# Binding the helical face of a RING-type E3 ubiquitin transferase

A surface that mixes leucine, methionine and aromatic rings with charged groups poses a chemical problem: a binder must cover the nonpolar patches without stranding polar atoms away from water. Here that surface belonged to a RING-type E3 ubiquitin transferase from *Oikopleura dioica*, and the binder was a 67-residue miniprotein that approached it with two helices and a loop. All structures and changes in binding were computed, not measured.

Target sequence: MPNIFDQLHKEGKQLFEAKKYHQARQSFSEALLLSPDDPSMFCCGKILCSMNQANMGQALSDAEEFVGLCPNDFNAHHYLGLVHMSLDNHEDALNALATANRLKLAQDKSYAEFPSEDDDVFV

Starting binder: MSKKELKKIKKAFKLLKESKKQYKEAKKSGDEDFPDDPLEFYEDAIKSVKKYAKKKYPDLDVEEFLR

Computed backbone of the complex, before any changes:
């Protein structure tokens, strides 16, 4: 029995692949209104839809929503950085990407046998 | 101050390039992924970082610094 979140994700992805970005974004938005346990894929989908529509104000709002829902998710700050970079908001983009790097490095160090030697986390 | 910002620029550039590479690898392996559109956004962001670095630090050899 497919749950509604799997259906909305699949539908949104199919619409996105067909370049129907407005409809795809509606599908991802509907899923988020139902409060999924893991909102990240729907948030990513919304941001990509908004960016493909060149609606950068909406893309920024969507990226800020992702950070709000998942503040410790590396991907949230990564997408915020991408959106800010596309807007030529370079300082905001660099700050978001620095946060994304810090979260990624913290995750790798807590889990891994690394090394990710290329970056310092500013702590 | 400018040293700290240059380090931040280089880290952002490396992250964007790594993310682009990981997306390409995931797409090649047949993983269910987003289409080519995320790749284009990474490429545009990388260009934007280079543009910003050239504008902010006109005496910097950006291509060598970000290599």
């Amino acid at each position: 029995m497919p749950n509604i979140f799997d259906q909305l994700h699949k539908e949104g992805k199919q619409l996105f692949e067909a370049k129907k970005y407005h409809q795809a974004r509606q599908s991802f938005s509907e899923a988020l209104l139902l409060s999924p346990d893991d909102p990240s894929m729907f948030c990513c989908g919304k941001i990509l839809c908004s960016m493909n529509q060149a609606n950068m104000g909406q893309a920024l709002s969507d990226a800020e929503e992702f950070v709000g829902l998942c503040p410790n998710d590396f991907n949230a700050h990564h997408y915020l950085g991408l959106v800010h970079m596309s807007l030529d908001n370079h300082e905001d983009a660099l700050n978001a990407l620095a946060t994304a790097n810090r979260l990624k490095l913290a995750q790798d160090k807590s889990y891994a046998e690394f090394p990710s030697e290329d970056d310092d986390v500013f702590v | 101050m400018s040293k700290k910002e240059l380090k931040k620029i280089k880290k952002a550039f490396k992250l964007l390039k790594e993310s682009k590479k990981q997306y390409k690898e995931a797409k090649k392996s047949g993983d269910e992924d987003f289409p080519d559109d995320p790749l284009e956004f990474y490429e545009d962001a990388i260009k934007s970082v280079k543009k910003y670095a050239k504008k902010k630090y006109p005496d910097l050899d950006v291509e060598e610094f970000l290599r």

Each mutant was compared with the baseline, the best design up to that point. Mutated residues always belong to the binder, and their contact partners to the target.

## Position 11 and the loop

The first mutant changed Lys11 to Arg and Glu32 to Ile, residues that grazed the target's Asn101 and Lys13, respectively. Predicted binding was essentially unchanged, and the baseline stayed. Both replacements remained peripheral, probably too distant to matter.

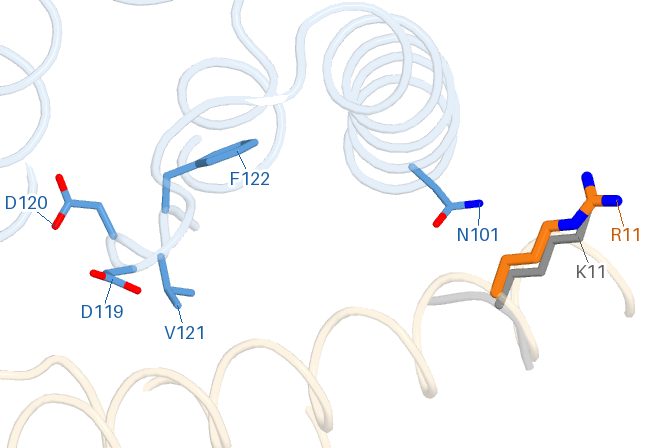
Lys11 to Arg near Asn101, with the old side chain gray, the new one orange and target residues blue. These views use one predicted model apiece and draw its polar contacts as dashes; the text counts only contacts that most of the models share.

Next came Lys11 to Glu with Asp37 to Ser; the aspartate had hydrogen-bonded to Tyr21 and rested against Asn52. The pair was predicted to improve binding and became the baseline. Glu11 still grazed Asn101, Ser37 brushed Leu48, and the binder's Phe34 gained contact with Phe28. Removing a charge beside nonpolar surface may have helped the loop settle.

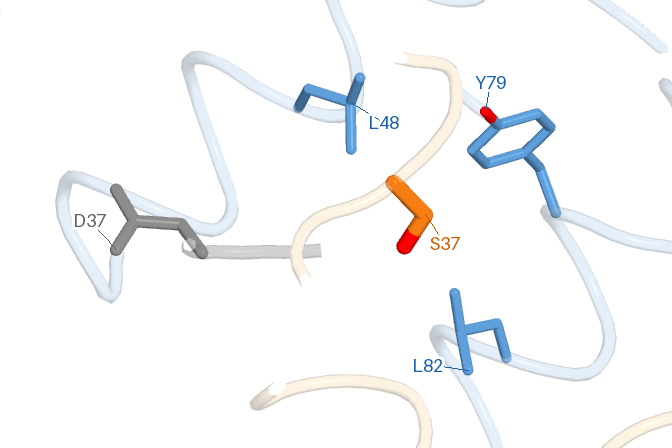
Asp37 to Ser near Leu48, Tyr79 and Leu82, with the old binder overlaid on the new pose.

## The two helices

Ser37 to His was combined with Ser48 to Leu. Ser37 had brushed Leu48, while Ser48 lay against Met85 and hydrogen-bonded to Asp88 and His90. Predicted binding was much weaker. His37 found no steady partner, and the new leucine kept only Met85, plausibly placing too much nonpolar bulk at a polar rim.

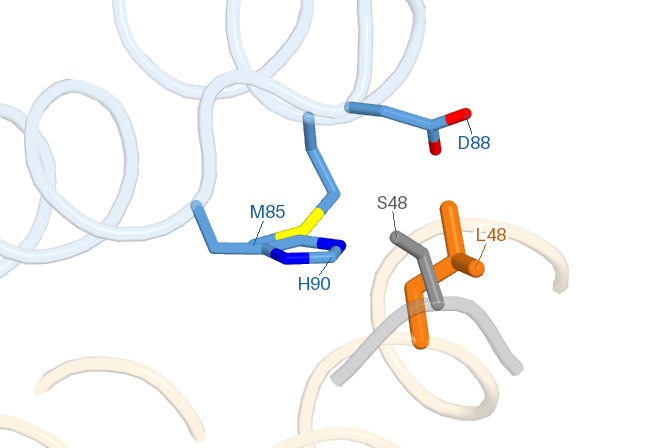
Ser48 to Leu beside Met85, Asp88 and His90.

In the second helix, Tyr42 to Ile accompanied Val49 to Ile. The tyrosine had touched Leu82 and His78, hydrogen-bonding to the latter, and the valine had touched Met85. This mutant was superior by the score and was carried forward. Ile42 kept both neighbors without the hydrogen bond, while Ile49 also reached Leu94, suggesting that nonpolar fit mattered more here.

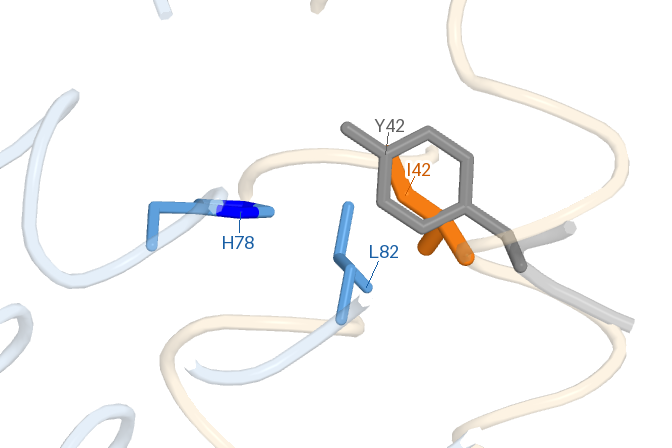
Tyr42 to Ile against His78 and Leu82.

Leu16 to Val and Tyr23 to Leu altered a contact with Leu97 and a hydrogen bond to Tyr79. They were predicted to be tolerated, without displacing the baseline. Val16 still reached Leu97, whereas Leu23 had no lasting contact, so that hydrogen bond appeared dispensable.

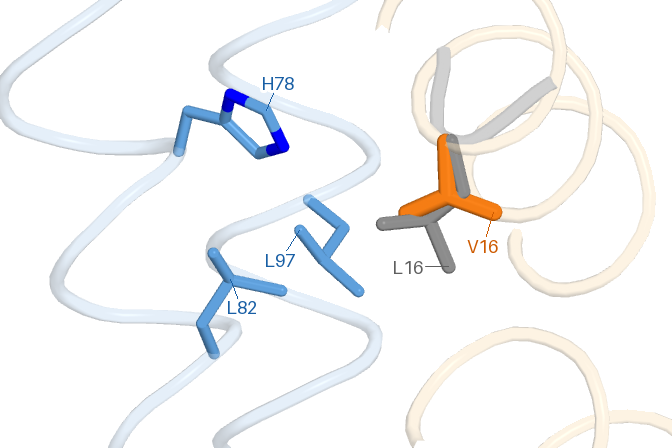
Leu16 to Val near His78, Leu82 and Leu97.

Glu11 to Val, Ala12 to Glu and Tyr52 to Ser were made together. By now Glu11 touched Ala98 and Asn101 and formed a salt bridge with Arg102; Ala12 sat against Leu97, and Tyr52 against His90 and Leu94. The combination was predicted to be severely damaging. The binder shifted: Val11 met Leu94, Glu12 met Leu94 and hydrogen-bonded to His90, and Ser52 lost contact. Adding charge among leucines and removing an aromatic cover were both plausible costs.

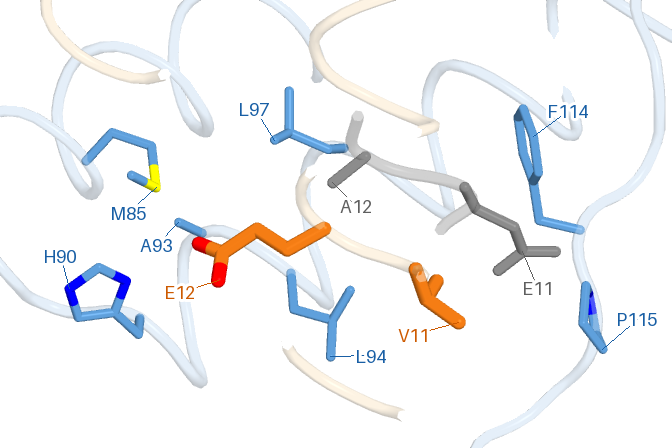
Ala12 to Glu and Glu11 to Val near His90, Leu94 and Leu97.

## The first helix and its neighbors

Lys8, which hydrogen-bonded to Asn95 and touched Ala98, went to Arg, and Gln22, which skimmed Lys104, went to Phe. The score hardly moved, and neither mutation was kept. Arg8 added a salt bridge to Glu91 and Phe22 met Phe122, but lost packing at binder positions 11 and 49 may have offset these gains.

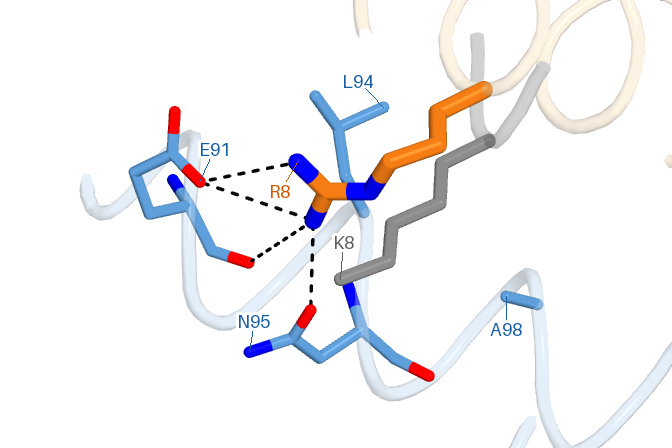
Lys8 to Arg near Glu91, Leu94 and Asn95.

Another mutant combined Leu15 to Phe, Gln22 to Glu and Pro38 to Ala. Leu15 had nestled among His78, Leu97, Ala100 and Asn101, Gln22 had skimmed Lys104, and Pro38 had rested on Tyr79. It was far inferior by the score. No reliable complex emerged, so contacts could not identify the cause.

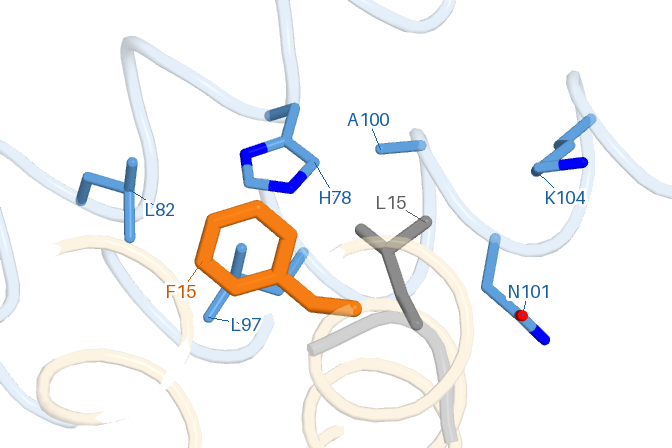
Leu15 to Phe near His78, Leu97 and Asn101, overlaid on the earlier pose.

Ile9 to Phe changed a contact with Leu94, while Glu11 to Asp shortened the partner of Arg102. Predicted binding stayed level, leaving the baseline in place. Phe9 retained Leu94, and Asp11 kept Ala98 and Asn101 without the salt bridge, which therefore seemed inessential.

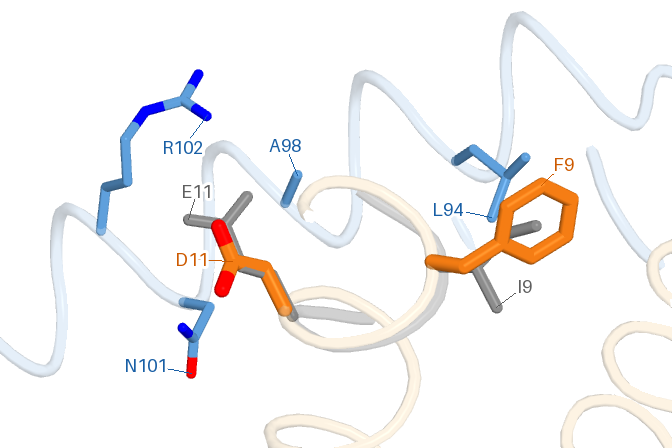
Glu11 to Asp and Ile9 to Phe near Leu94, Ala98 and Arg102.

Leu15 to Phe returned, in the pocket by His78 and Leu97, alongside Glu5 to His and Asp33 to Glu. Glu5 had only grazed Leu94, and Asp33 had grazed His9 and Lys13. This set was predicted to be advantageous and became the baseline. Phe15 kept the leucine's neighbors and added Phe74 and Lys104, His5 hydrogen-bonded to Glu91, and Glu33 to His9. A fuller pocket and the removal of an acid near Glu91 could both have contributed. Phe15 alone evidently did not explain its earlier poor showing.

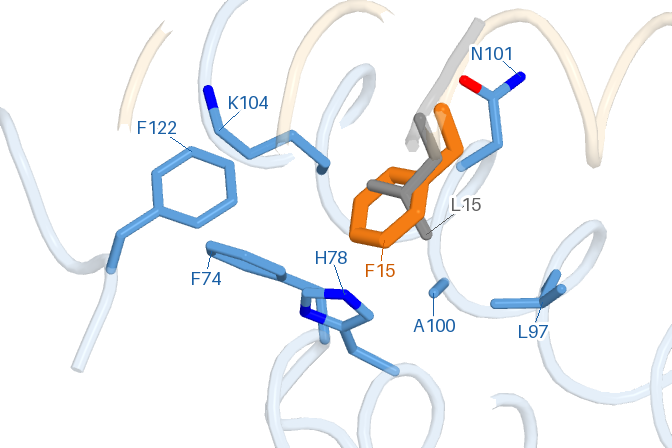
Leu15 to Phe among Phe74, His78, Leu97 and Lys104.

## Across the nonpolar face

Pro35 to Ala and Phe41 to Tyr altered rings that lay against the target's Phe16 and Glu17, and Leu48 and Met51, respectively. They were predicted to impair binding greatly. The binder adopted a different pose in which neither residue held a contact. A looser loop or a hydroxyl forced into a nonpolar patch could have been responsible.

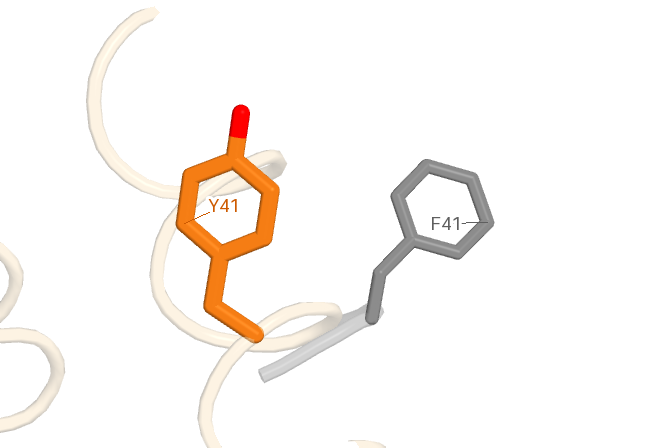
Phe41 to Tyr, with the old binder overlaid on the new pose and no target residue close enough to draw.

Lys8 to Arg was retried with Tyr23 to His. Lys8 now touched Leu94 and hydrogen-bonded to Asn95, while Tyr23 lightly touched Asn75, His78, Tyr79 and Val123. The result was neutral by the score, and the baseline stood. Arg8 again paired with Glu91, but His23 had no stable partner and the binder's Glu11 lost Arg102, perhaps an even exchange.

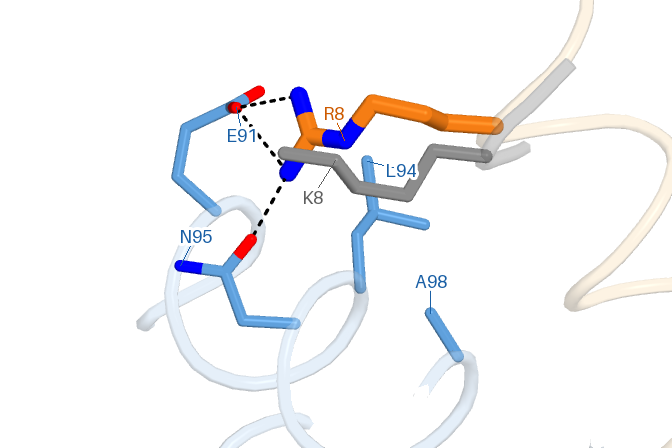
Lys8 to Arg beside Glu91, Leu94 and Asn95.

Leu16 to Ile and Ala45 to Val modified contacts with Leu97 and Met85. Both were predicted to be tolerated but were not retained. Ile16 touched its neighbors only lightly, and Val45 gained Leu82 as the binder's Ile42 lost it, apparently just redistributing the packing.

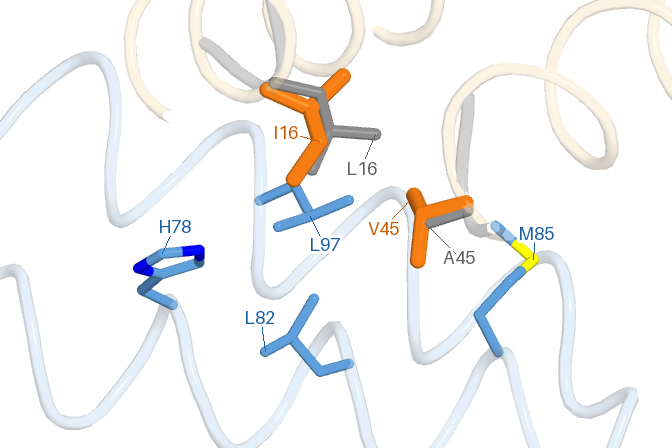
Ala45 to Val and Leu16 to Ile near Leu82, Met85 and Leu97.

Gln22 to Glu, Pro35 to Ala and Ser37 to Ala came next. Gln22 had skimmed Phe122, Pro35 had covered Phe16 and Glu17, and Ser37 now lay against Phe16 and Leu48. Predicted binding fell sharply. The model gave no trustworthy placement, although the first two mutations had each appeared in a poor mutant before.

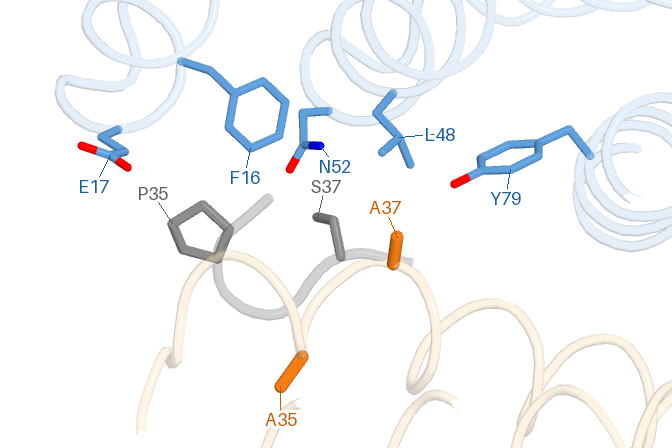
Ser37 to Ala and Pro35 to Ala near Phe16, Glu17 and Leu48, overlaid on the earlier pose.

Ser37 to Ala, at that same Phe16 and Leu48 contact, was then paired with Ile42 to Leu, beside His78 and Leu82. Predicted binding was weaker. Ala37 traded its packing for a backbone hydrogen bond to Tyr79, Leu42 kept only Leu82, and the binder's Ser19 lost its hydrogen bond to His78. Small changes in shape seemed to have unsettled both the loop and the hold on His78.

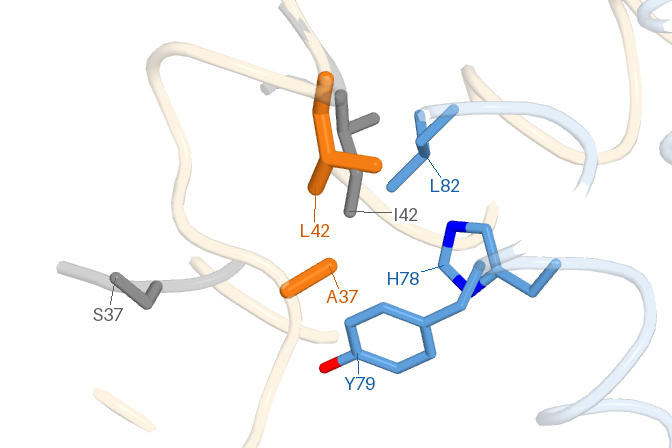
Ser37 to Ala and Ile42 to Leu near His78, Tyr79 and Leu82, with the old binder overlaid on the new pose.

Ala12 to Leu and Ala45 to Leu enlarged residues facing Leu94 and Leu97, and Met85, respectively. The pair was predicted to be highly damaging, and no dependable complex was found. Crowding seemed likely, since even alanine already reached the target at both positions.

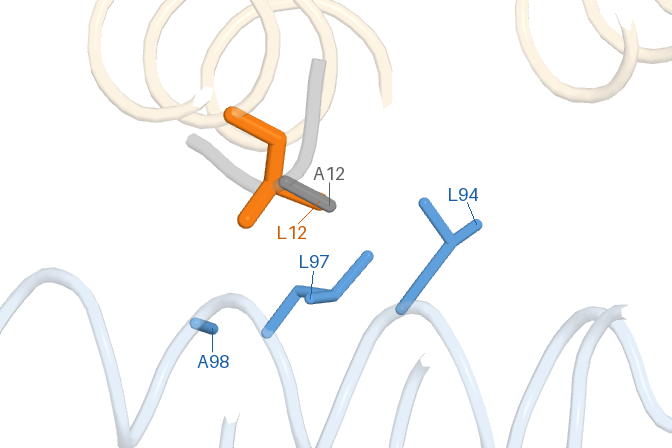
Ala12 to Leu near Leu94, Leu97 and Ala98.

## The loop and the rim

Pro35 to Gly, over Phe16 and Glu17, was tested with Phe41 to Tyr, against Leu48 and Met51. Predicted binding was far weaker, and the binder's position was uncertain. Glycine might have loosened the loop, but its effect could not be separated from the tyrosine's.

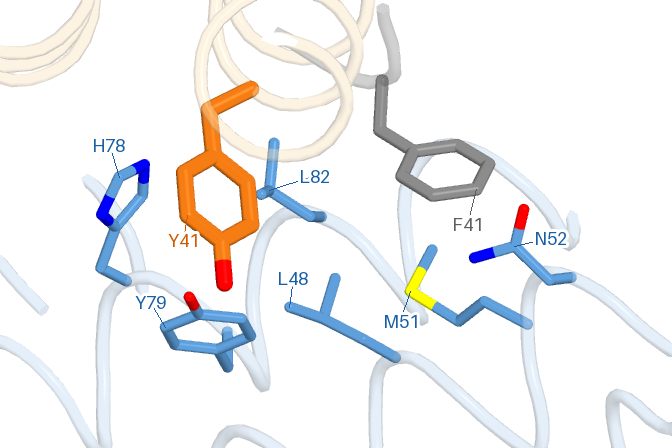
Phe41 to Tyr near Leu48, Met51 and Asn52, overlaid on the earlier pose.

Gln22 to Asp and Ser48 to Thr changed a slight contact with Phe122 and a closer one with Met85. The mutant scored as greatly inferior and could not be placed reliably. Repulsion from the target's nearby Asp120 was one possible reason, and crowding by threonine's methyl group another.

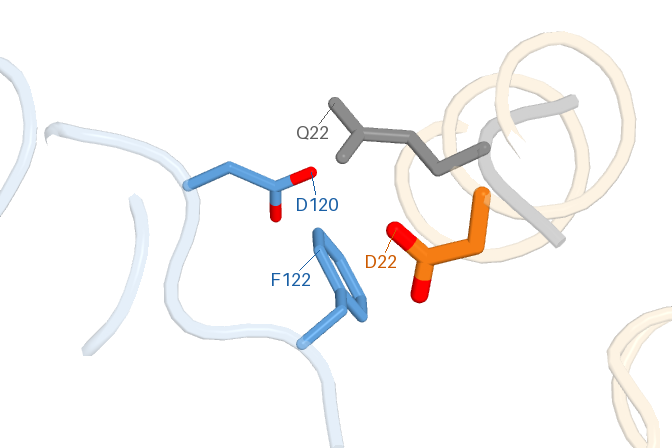
Gln22 to Asp near Asp120 and Phe122, overlaid on the earlier pose.

His5 to Lys accompanied Phe34 to Asn. His5 had hydrogen-bonded to Glu91, and Phe34 had fitted among Phe16, Phe28, Gly45 and Leu48. These mutations were predicted to impair binding. Lys5 formed a salt bridge with Glu91, but Asn34 lost all steady contact, and the ion pair probably could not repay the lost aromatic packing.

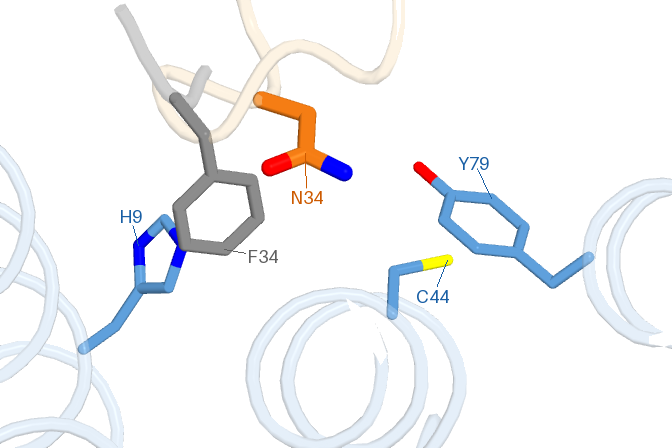
Phe34 to Asn near His9, Cys44 and Tyr79, with the old binder overlaid on the new pose.

## What the target wants

The best design carried Glu5 to His, Lys11 to Glu, Leu15 to Phe, Asp33 to Glu, Asp37 to Ser, Tyr42 to Ile and Val49 to Ile. Its predicted binding was much stronger than the starting binder's, with a confidently modelled interface.

Final binder: MSKKHLKKIKEAFKFLKESKKQYKEAKKSGDEEFPDSPLEFIEDAIKSIKKYAKKKYPDLDVEEFLR

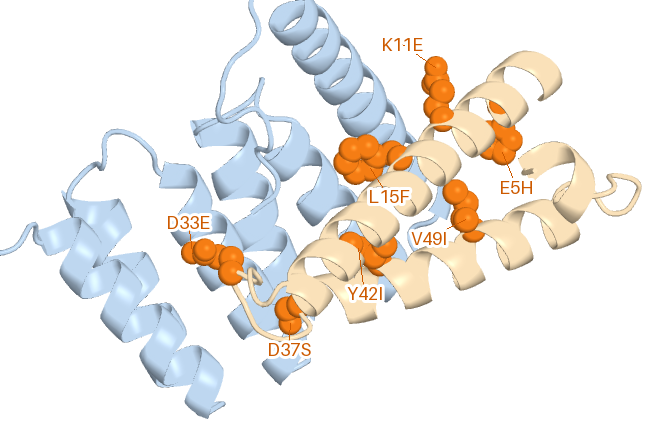
The final complex, with the target pale blue, the binder pale orange and side chains that differ from the start as orange spheres.

Because mutations came in groups, individual preferences remained inferences. The predictions favored a nonpolar core: the binder's Phe15 in the pocket by the target's His78 and Leu97, Phe34 and Phe41 around the target's Leu48, Ile42 and Ile49 along its Leu82 and Met85, and Tyr52 over its Leu94. They favored proline at binder position 35, serine at 37 and 48, alanine at 12, alanine or valine at 45, and an aliphatic residue at 16.

At the rim, the binder's His5, Lys8, Glu11, Ser19 and Glu33 supplied polar partners, though extra salt bridges brought no clear predicted gain. The predictions argued against bulk at binder positions 12 and 48, leucine at 45, acids at 22, and polar replacements for Phe34 or Phe41.